Client: The target is phosphohistidine phosphatase SixA from Acidobacteriota.

Target sequence: MSFELYLIRHGPAEGRGDAWPDDAKRPLTEQGMSRLRKSARGLSALGVAFDVILTSPLVRTRQTAEIVAAELDTRPVLVNTESLAPEGTYAAVVAELEKHAKRTRLALVGHEPGIGELAARLIGSRHAIPFKKGAVCRIDVDALPPSGPGELRWFLTSRVLRMLGK

Starting binder: MKVEVLDAKIIDTPDYKVILQLLLEKEGDIVRPVALVKDKKTGKKWKEGIVEYDRKTGELTILE

Predicted starting complex, target first:
Amino acid sequence: MSFELYLIRHGPAEGRGDAWPDDAKRPLTEQGMSRLRKSARGLSALGVAFDVILTSPLVRTRQTAEIVAAELDTRPVLVNTESLAPEGTYAAVVAELEKHAKRTRLALVGHEPGIGELAARLIGSRHAIPFKKGAVCRIDVDALPPSGPGELRWFLTSRVLRMLGK
Amino acid sequence: MKVEVLDAKIIDTPDYKVILQLLLEKEGDIVRPVALVKDKKTGKKWKEGIVEYDRKTGELTILE
């Protein structure tokens, strides 16, 4: 396995409504940010490190990427990409990953249903993998673009990640 | 049923012990990532198994 891909669904966000007419600007809740810091410490306890974090440009995903980066010892490069936005496609994600093929440990921060569909496509599943908010999985692939199905190494909820961080 | 452990990682914290396992079943056709969790204060143990994936057929089952 040549590349470690870490797929992350953004943490809990403020509800839709009059306060947030532009969905792209809807941020994480204060509790969501607090829980995500604990989850990121759990990733650190797992020995997880990222060379680059690719994130959807929406506020809630960028905030997630920033919090994760701040809690890890590595200094990952943060990159915004429309490929991980709600309208993004698998082909667009793979094209973006190819730009970073000199890095072997890549985080991808996105949204449901797209992040679960991406995970499924990477491992060759016919069914999307359901991500709860703040959930993370690791998928190992042989190349960028992958030459075959990747291997799902683990899939963890925010709750388990927070336990690891205590 | 025969179960093989492909990979395991142990994370031992003051409050919790977590064993991450990557299990293979049915001659390696079924892949199941699972977390075995122990709460050290209570002694309670449980599994966090979210998905089970058949890499031969591409079928996925959600556990929980």
């Amino acid at each position: 396995m040549s590349f470690e891909l870490y797929l992350i669904r953004h943490g809990p966000a403020e509800g839709r409504g009059d306060a947030w007419p532009d969905d792209a600007k809807r941020p994480l809740t204060e509790q969501g940010m607090s829980r995500l810091r604990k989850s990121a410490r759990g990733l650190s306890a797992l020995g997880v490190a990222f060379d680059v974090i690719l994130t959807s440009p929406l506020v809630r995903t960028r905030q997630t990427a920033e919090i994760v980066a701040a809690e890890l010892d590595t200094r990952p490069v943060l990159v915004n990409t429309e490929s991980l936005a709600p309208e993004g496609t698998y082909a667009a994600v793979v094209a973006e990953l190819e730009k970073h093929a000199k890095r072997t440990r890549l985080a991808l921060v996105g949204h449901e249903p797209g992040i679960g569909e991406l995970a499924a496509r990477l491992i060759g599943s016919r069914h999307a993998i359901p991500f709860k908010k703040g959930a993370v999985c690791r998928i190992d692939v042989d190349a960028l673009p992958p030459s075959g199905p990747g291997e799902l190494r683990w899939f963890l909820t925010s709750r388990v990640l927070r336990m690891l961080g205590k | 049923m025969k179960v093989e452990v492909l990979d395991a990682k142990i994370i031992d914290t003051p409050d919790y012990k977590v064993i991450l396992q990557l299990l293979l079943e049915k001659e390696g056709d079924i892949v199941r990532p699972v977390a075995l969790v122990k709460d050290k204060k209570t002694g309670k143990k449980w599994k966090e198994g979210i998905v089970e994936y058949d890499r031969k057929t591409g079928e996925l089952t959600i556990l929980e």

Consultant: All structures and binding effects here are computed predictions, not measurements.

Client: What do K9->R and Y53->Q do to the starting binder, our template?

Consultant: This mutant is expected to be a weaker binder. In strand 1, R9 keeps lysine's contacts with target L46. In strand 5, Q53 trades the ring's packing against target I123, G124 and S125 for hydrogen bonds to the backbone of target G150 and L152. Losing the ring may be the greater cost.

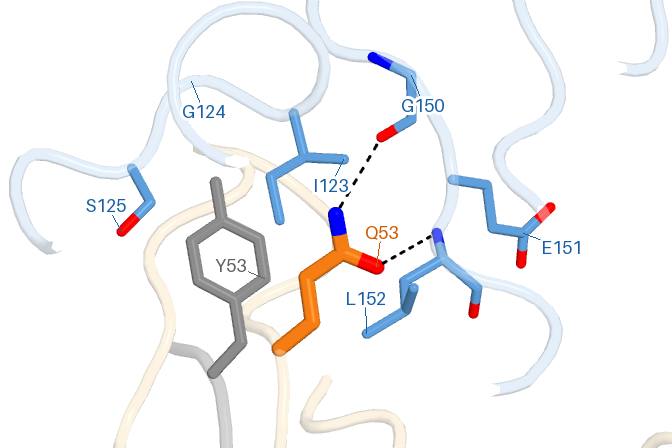
Y53->Q, with the old side chain gray, the new one orange and target residues, including I123 and L152, blue. Only one of the repeated predictions is pictured each time, with dashes for its possible hydrogen bonds; the description keeps to bonds found in a majority of the models.

Client: What about Y16->K with G58->E?

Consultant: A much weaker binder is expected, with no reliable placement on the target. In the template, Y16 in strand 2 rests on target M163, and G58 in strand 6 bonds backbone to backbone with target R126. A new charge could disturb either site.

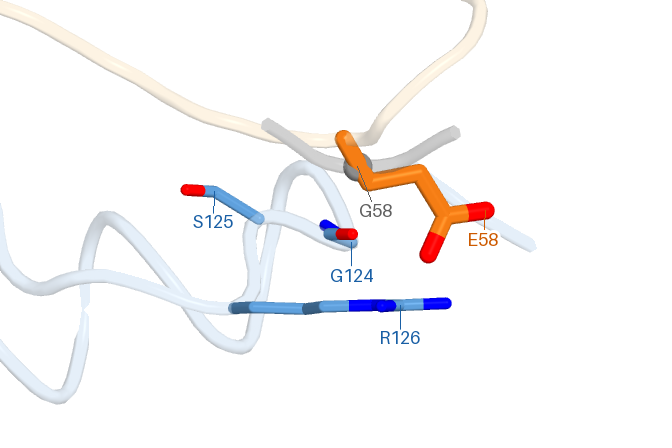
G58->E beside target G124, S125 and R126.

Client: And I11->V with K17->E?

Consultant: This one is expected to be a stronger binder and becomes the template. In strand 1, the smaller V11 still touches target L46 and L164 and adds target A45, suggesting a good fit to this hydrophobic patch. Position 17 in strand 2 has no lasting contact either way. Binder Y53 also shifts its hydrogen bond from the backbone of target I123 to that of L152. Neither substitution can be credited alone.

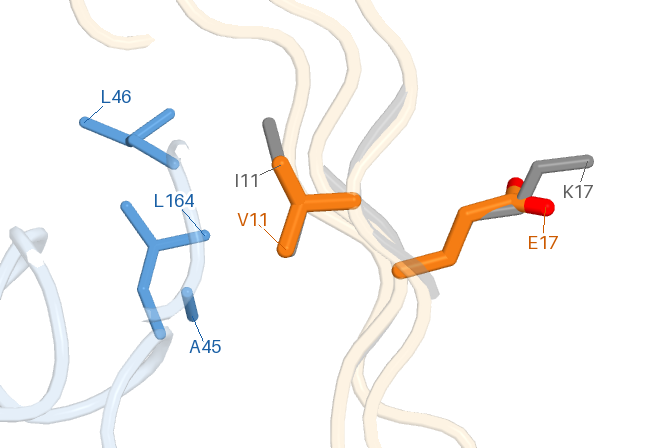
I11->V and K17->E, with target A45, L46 and L164.

Client: On that template, how do K9->Y and P14->N fare?

Consultant: They are expected to give a weaker binder. K9 lies against target L46 and hydrogen-bonds to its backbone, whereas Y9 only grazes it, perhaps because a rigid ring cannot follow lysine's path. Loop position 14 hardly reaches target K166 in either form.

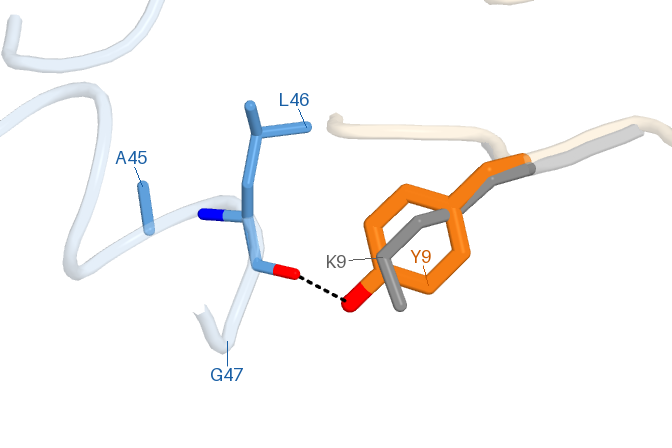
K9->Y near target A45, L46 and G47.

Client: What happens with I50->L and E59->K?

Consultant: Expect a much weaker binder. Loop residue I50 sits against target F155 and T157, contacts that the differently branched leucine fails to hold. In strand 6, K59 loses glutamate's salt bridge to target R126 and hydrogen bond to target H127. Both shape and charge probably matter.

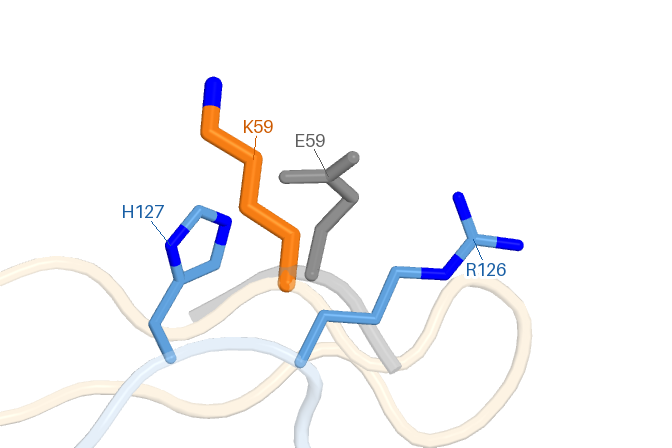
E59->K with target R126 and H127.

Client: How about L36->Y and G58->K?

Consultant: The mutant is expected to be a weaker binder. Position 36 in strand 3 makes no stable contact before or after. K58 keeps the backbone bond to target R126 and adds packing there, but binder L20 and L22 lose touch with target W154 and E151, respectively, hinting at a shifted fit.

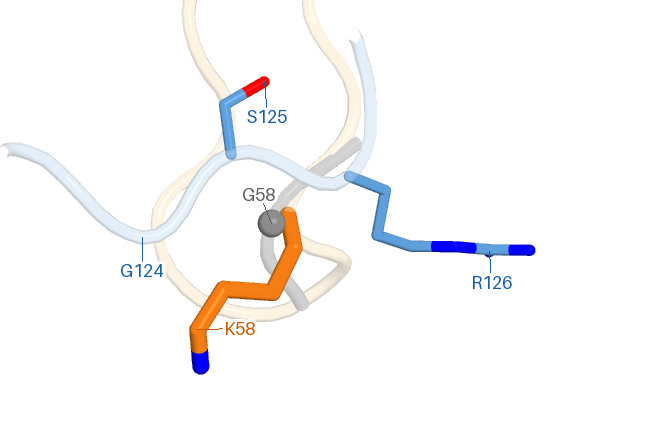
G58->K alongside target G124, S125 and R126.

Client: What follows from P14->Y and L60->E?

Consultant: A far weaker binder is predicted, without a dependable bound structure. P14 only brushes target K166, but L60 in strand 6 nestles against target H127 and I129. Putting a carboxylate in that leucine's place is plausibly costly.

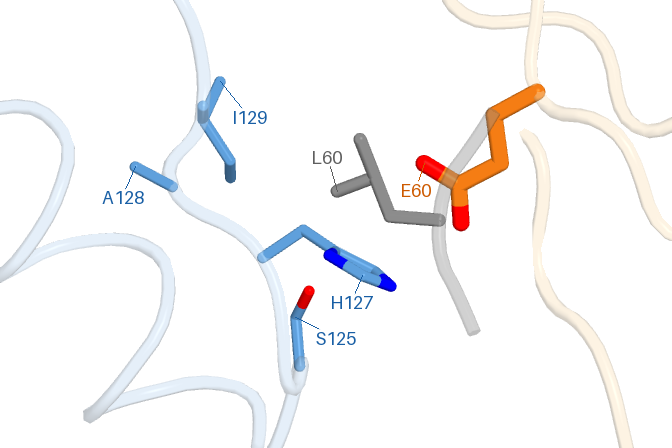
L60->E, overlaid on the template's pose, near target H127 and I129.

Client: And Y16->Q together with E48->L?

Consultant: This mutant is expected to be a much weaker binder, and its position on the target is uncertain. It removes both the ring that meets target M163 and the strand 4 carboxylate that pairs with target R159. Either loss could be responsible.

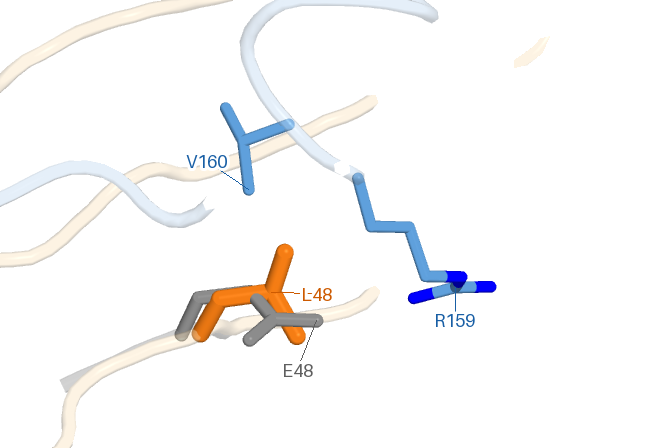
E48->L beside target R159 and V160.

Client: What do P14->E and L20->W give?

Consultant: They are expected to make a much weaker binder. L20 in strand 2 fits among target L46, W154 and L156. Tryptophan loses the first of these, and binder L22 and P33 also shed contacts, as though the bulky ring displaces its neighbors. E14 gives up only a marginal contact with target K166.

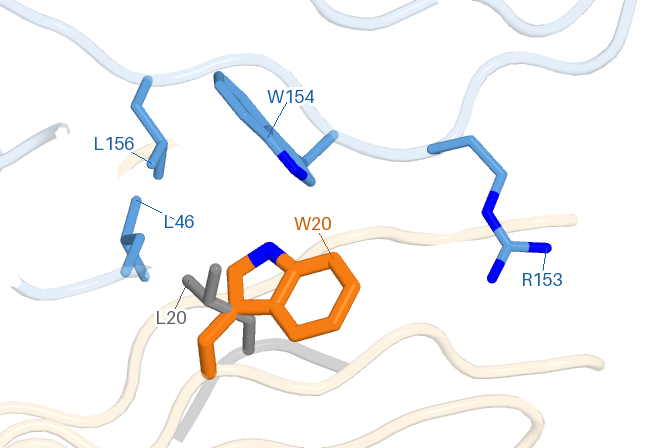
L20->W among target L46, R153, W154 and L156.

Client: What about P33->L and V51->L?

Consultant: The expectation is a much weaker binder, with no trustworthy arrangement of the complex. In the template, P33 in strand 3 meets target L152, and V51 in strand 5 meets target F155. Both substitutions stay hydrophobic, so added size or an altered backbone may be the trouble.

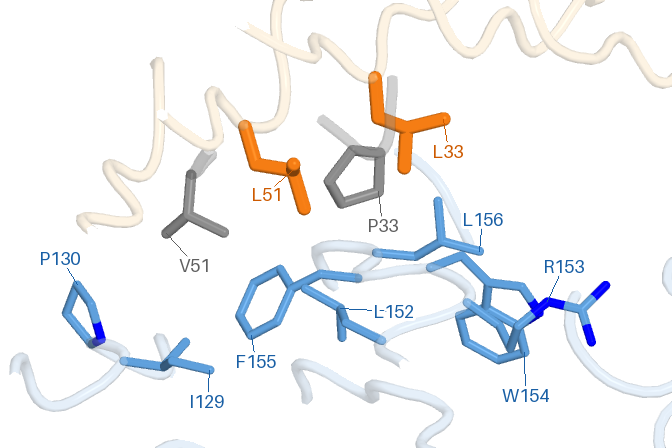
P33->L and V51->L, with target P130, L152, W154 and F155.

Client: How do D7->E and I62->D compare with the template?

Consultant: Together they are expected to yield a much weaker binder. E7 in strand 1 retains the salt bridge to target R153 but loses aspartate's packing against it. In strand 6, D62 scarcely reaches target P130, whose nonpolar ring is a more natural partner for isoleucine.

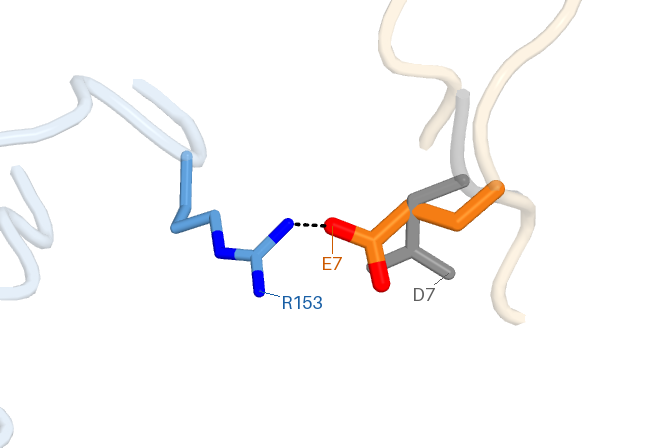
D7->E next to target R153.

Client: And E48->M with G58->L?

Consultant: A much weaker binder is expected. M48 still touches target V160 but cannot form the salt bridge to target R159. L58, like K58, keeps the backbone bond and leans on target R126. Every mutant replacing G58 has fallen behind, so glycine's backbone freedom may help, though each carried another substitution.

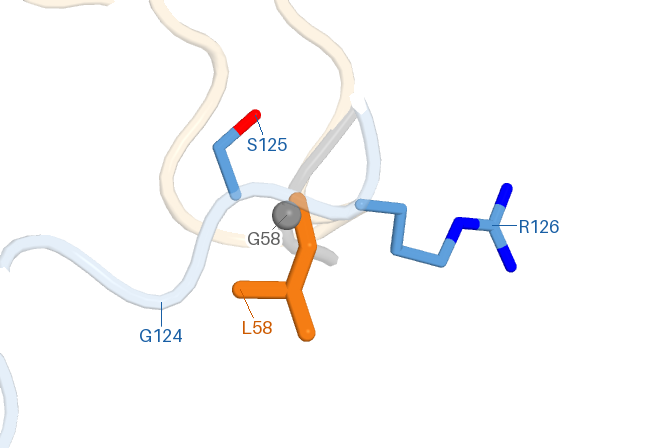
G58->L near target G124, S125 and R126.

Client: What if D7->E is paired with L20->F?

Consultant: That mutant is expected to be a far weaker binder, too uncertain in placement to show new contacts. Like tryptophan, phenylalanine may crowd leucine's site among target L46, W154 and L156. However, D7->E, facing target R153, also appeared in an earlier losing mutant.

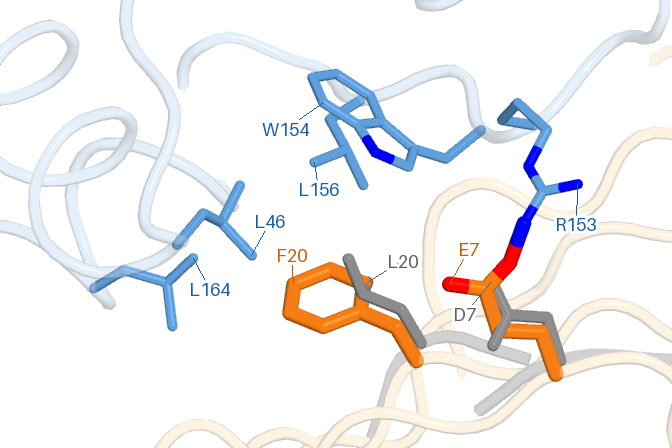
L20->F and D7->E, with target L46, R153, W154 and L156.

Client: What comes of Y16->F plus E48->M?

Consultant: The prediction is a much weaker binder. F16 preserves the contact with target M163 and adds target K166, while M48 again loses the salt bridge to target R159. That points toward the missing glutamate, although the effect of removing tyrosine's hydroxyl is not separated out.

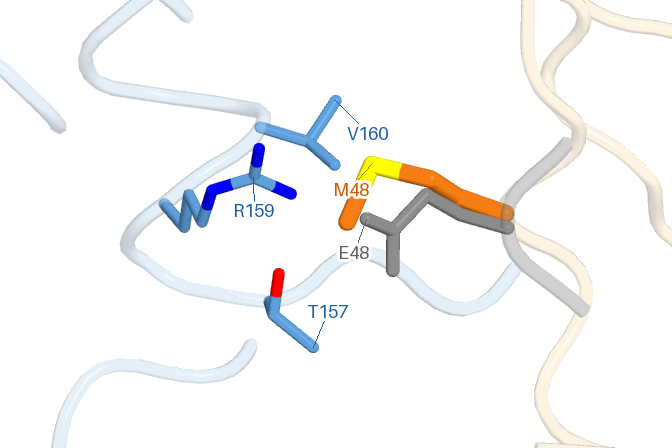
E48->M beside target T157, R159 and V160.

Client: How about D7->N and P33->I?

Consultant: This is expected to be a much weaker binder. Neutral N7 forfeits the salt bridge and hardly meets target R153. I33 keeps target L152 and gains target W154, but binder L20 loses that same tryptophan, so the added packing may come at a neighbor's expense.

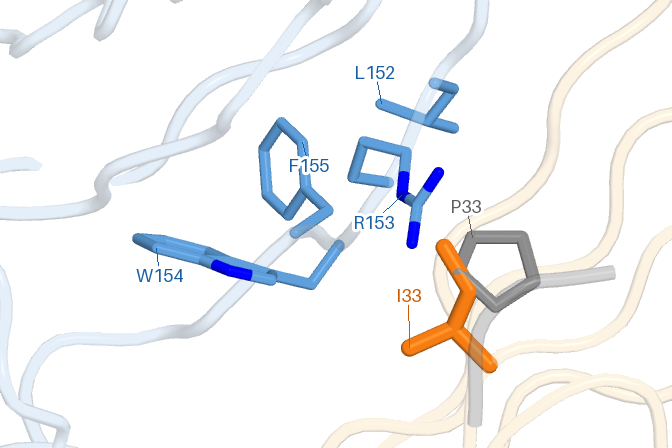
P33->I with target L152, R153, W154 and F155.

Client: What about V31->I and G49->S?

Consultant: The mutant is expected to be a much stronger binder and becomes the template. In strand 3, V31 skims target L152, and I31 only adds a light touch on target E151. Loop position 49 has no persistent contact before or after, so direct contacts explain little. Neighboring E48, however, now packs against target T157 and hydrogen-bonds to its backbone. Serine may steady the loop, but the two substitutions' effects cannot be separated.

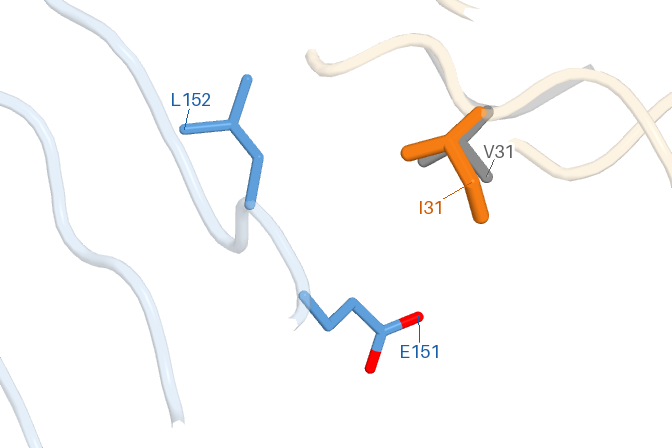
V31->I near target E151 and L152.

Client: On this template, what do T13->Y and I62->R do?

Consultant: They are expected to produce a much weaker binder, with no credible bound position. Loop residue T13 lies against target L164 and K166, where tyrosine may be too large. Arginine, like aspartate before it, puts a charge where I62 meets the nonpolar target P130.

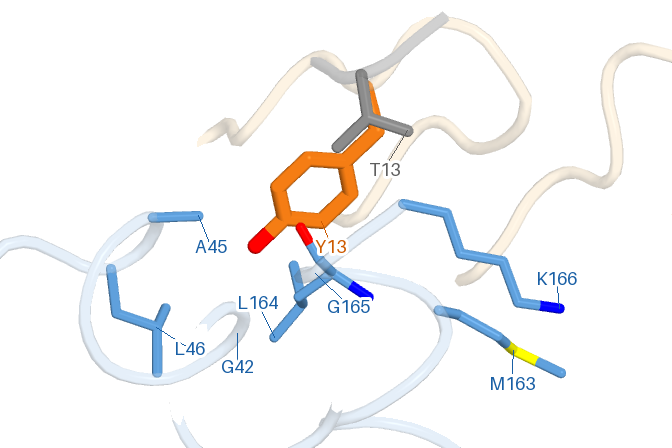
T13->Y, overlaid on the template's pose, near target A45, L46, L164 and K166.

Client: Which design comes out best overall?

Consultant: The one carrying I11->V, K17->E, V31->I and G49->S. It is expected to be a much stronger binder than the starting design, and its interface is predicted with confidence.

Final binder: MKVEVLDAKIVDTPDYEVILQLLLEKEGDIIRPVALVKDKKTGKKWKESIVEYDRKTGELTILE

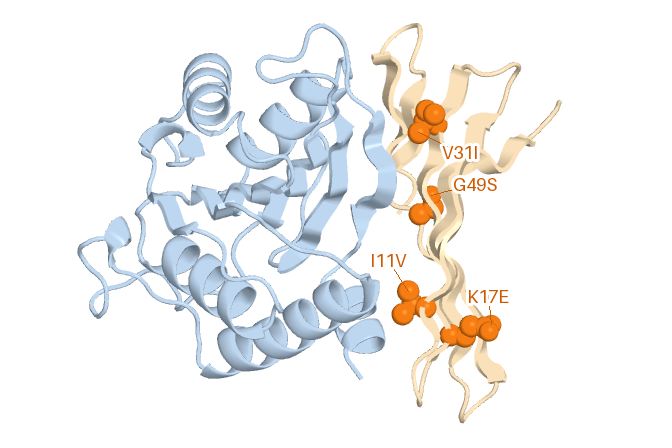
The final complex, with the target pale blue, the binder pale orange and side chains that differ from the start as orange spheres.

Client: So what does this target want from a binder?

Consultant: The predictions favor a hydrophobic face with closely matched side-chain sizes. Binder V11, V18 and L20 cover target A45, L46, W154, L156 and L164. Binder P33, I50 and V51 cover the target's strand from L152 to L156, while binder L60 and I62 meet target I129 and P130. Rings appear to suit binder position 16, against target M163, and position 53, against target I123 and L152.

Around that face, they favor acidic side chains: D7 for target R153, E59 for target R126 and H127, and E48, which pairs with target R159 in earlier templates and hydrogen-bonds to target T157 in the final design. Glycine is preferred at 58, where the two backbones join.

Because substitutions came in pairs, single-position lessons are inferences. Still, the predictions argue against aromatic bulk at binder position 20, larger residues at 33, charges at 60 or 62, and neutralizing or reversing those acids.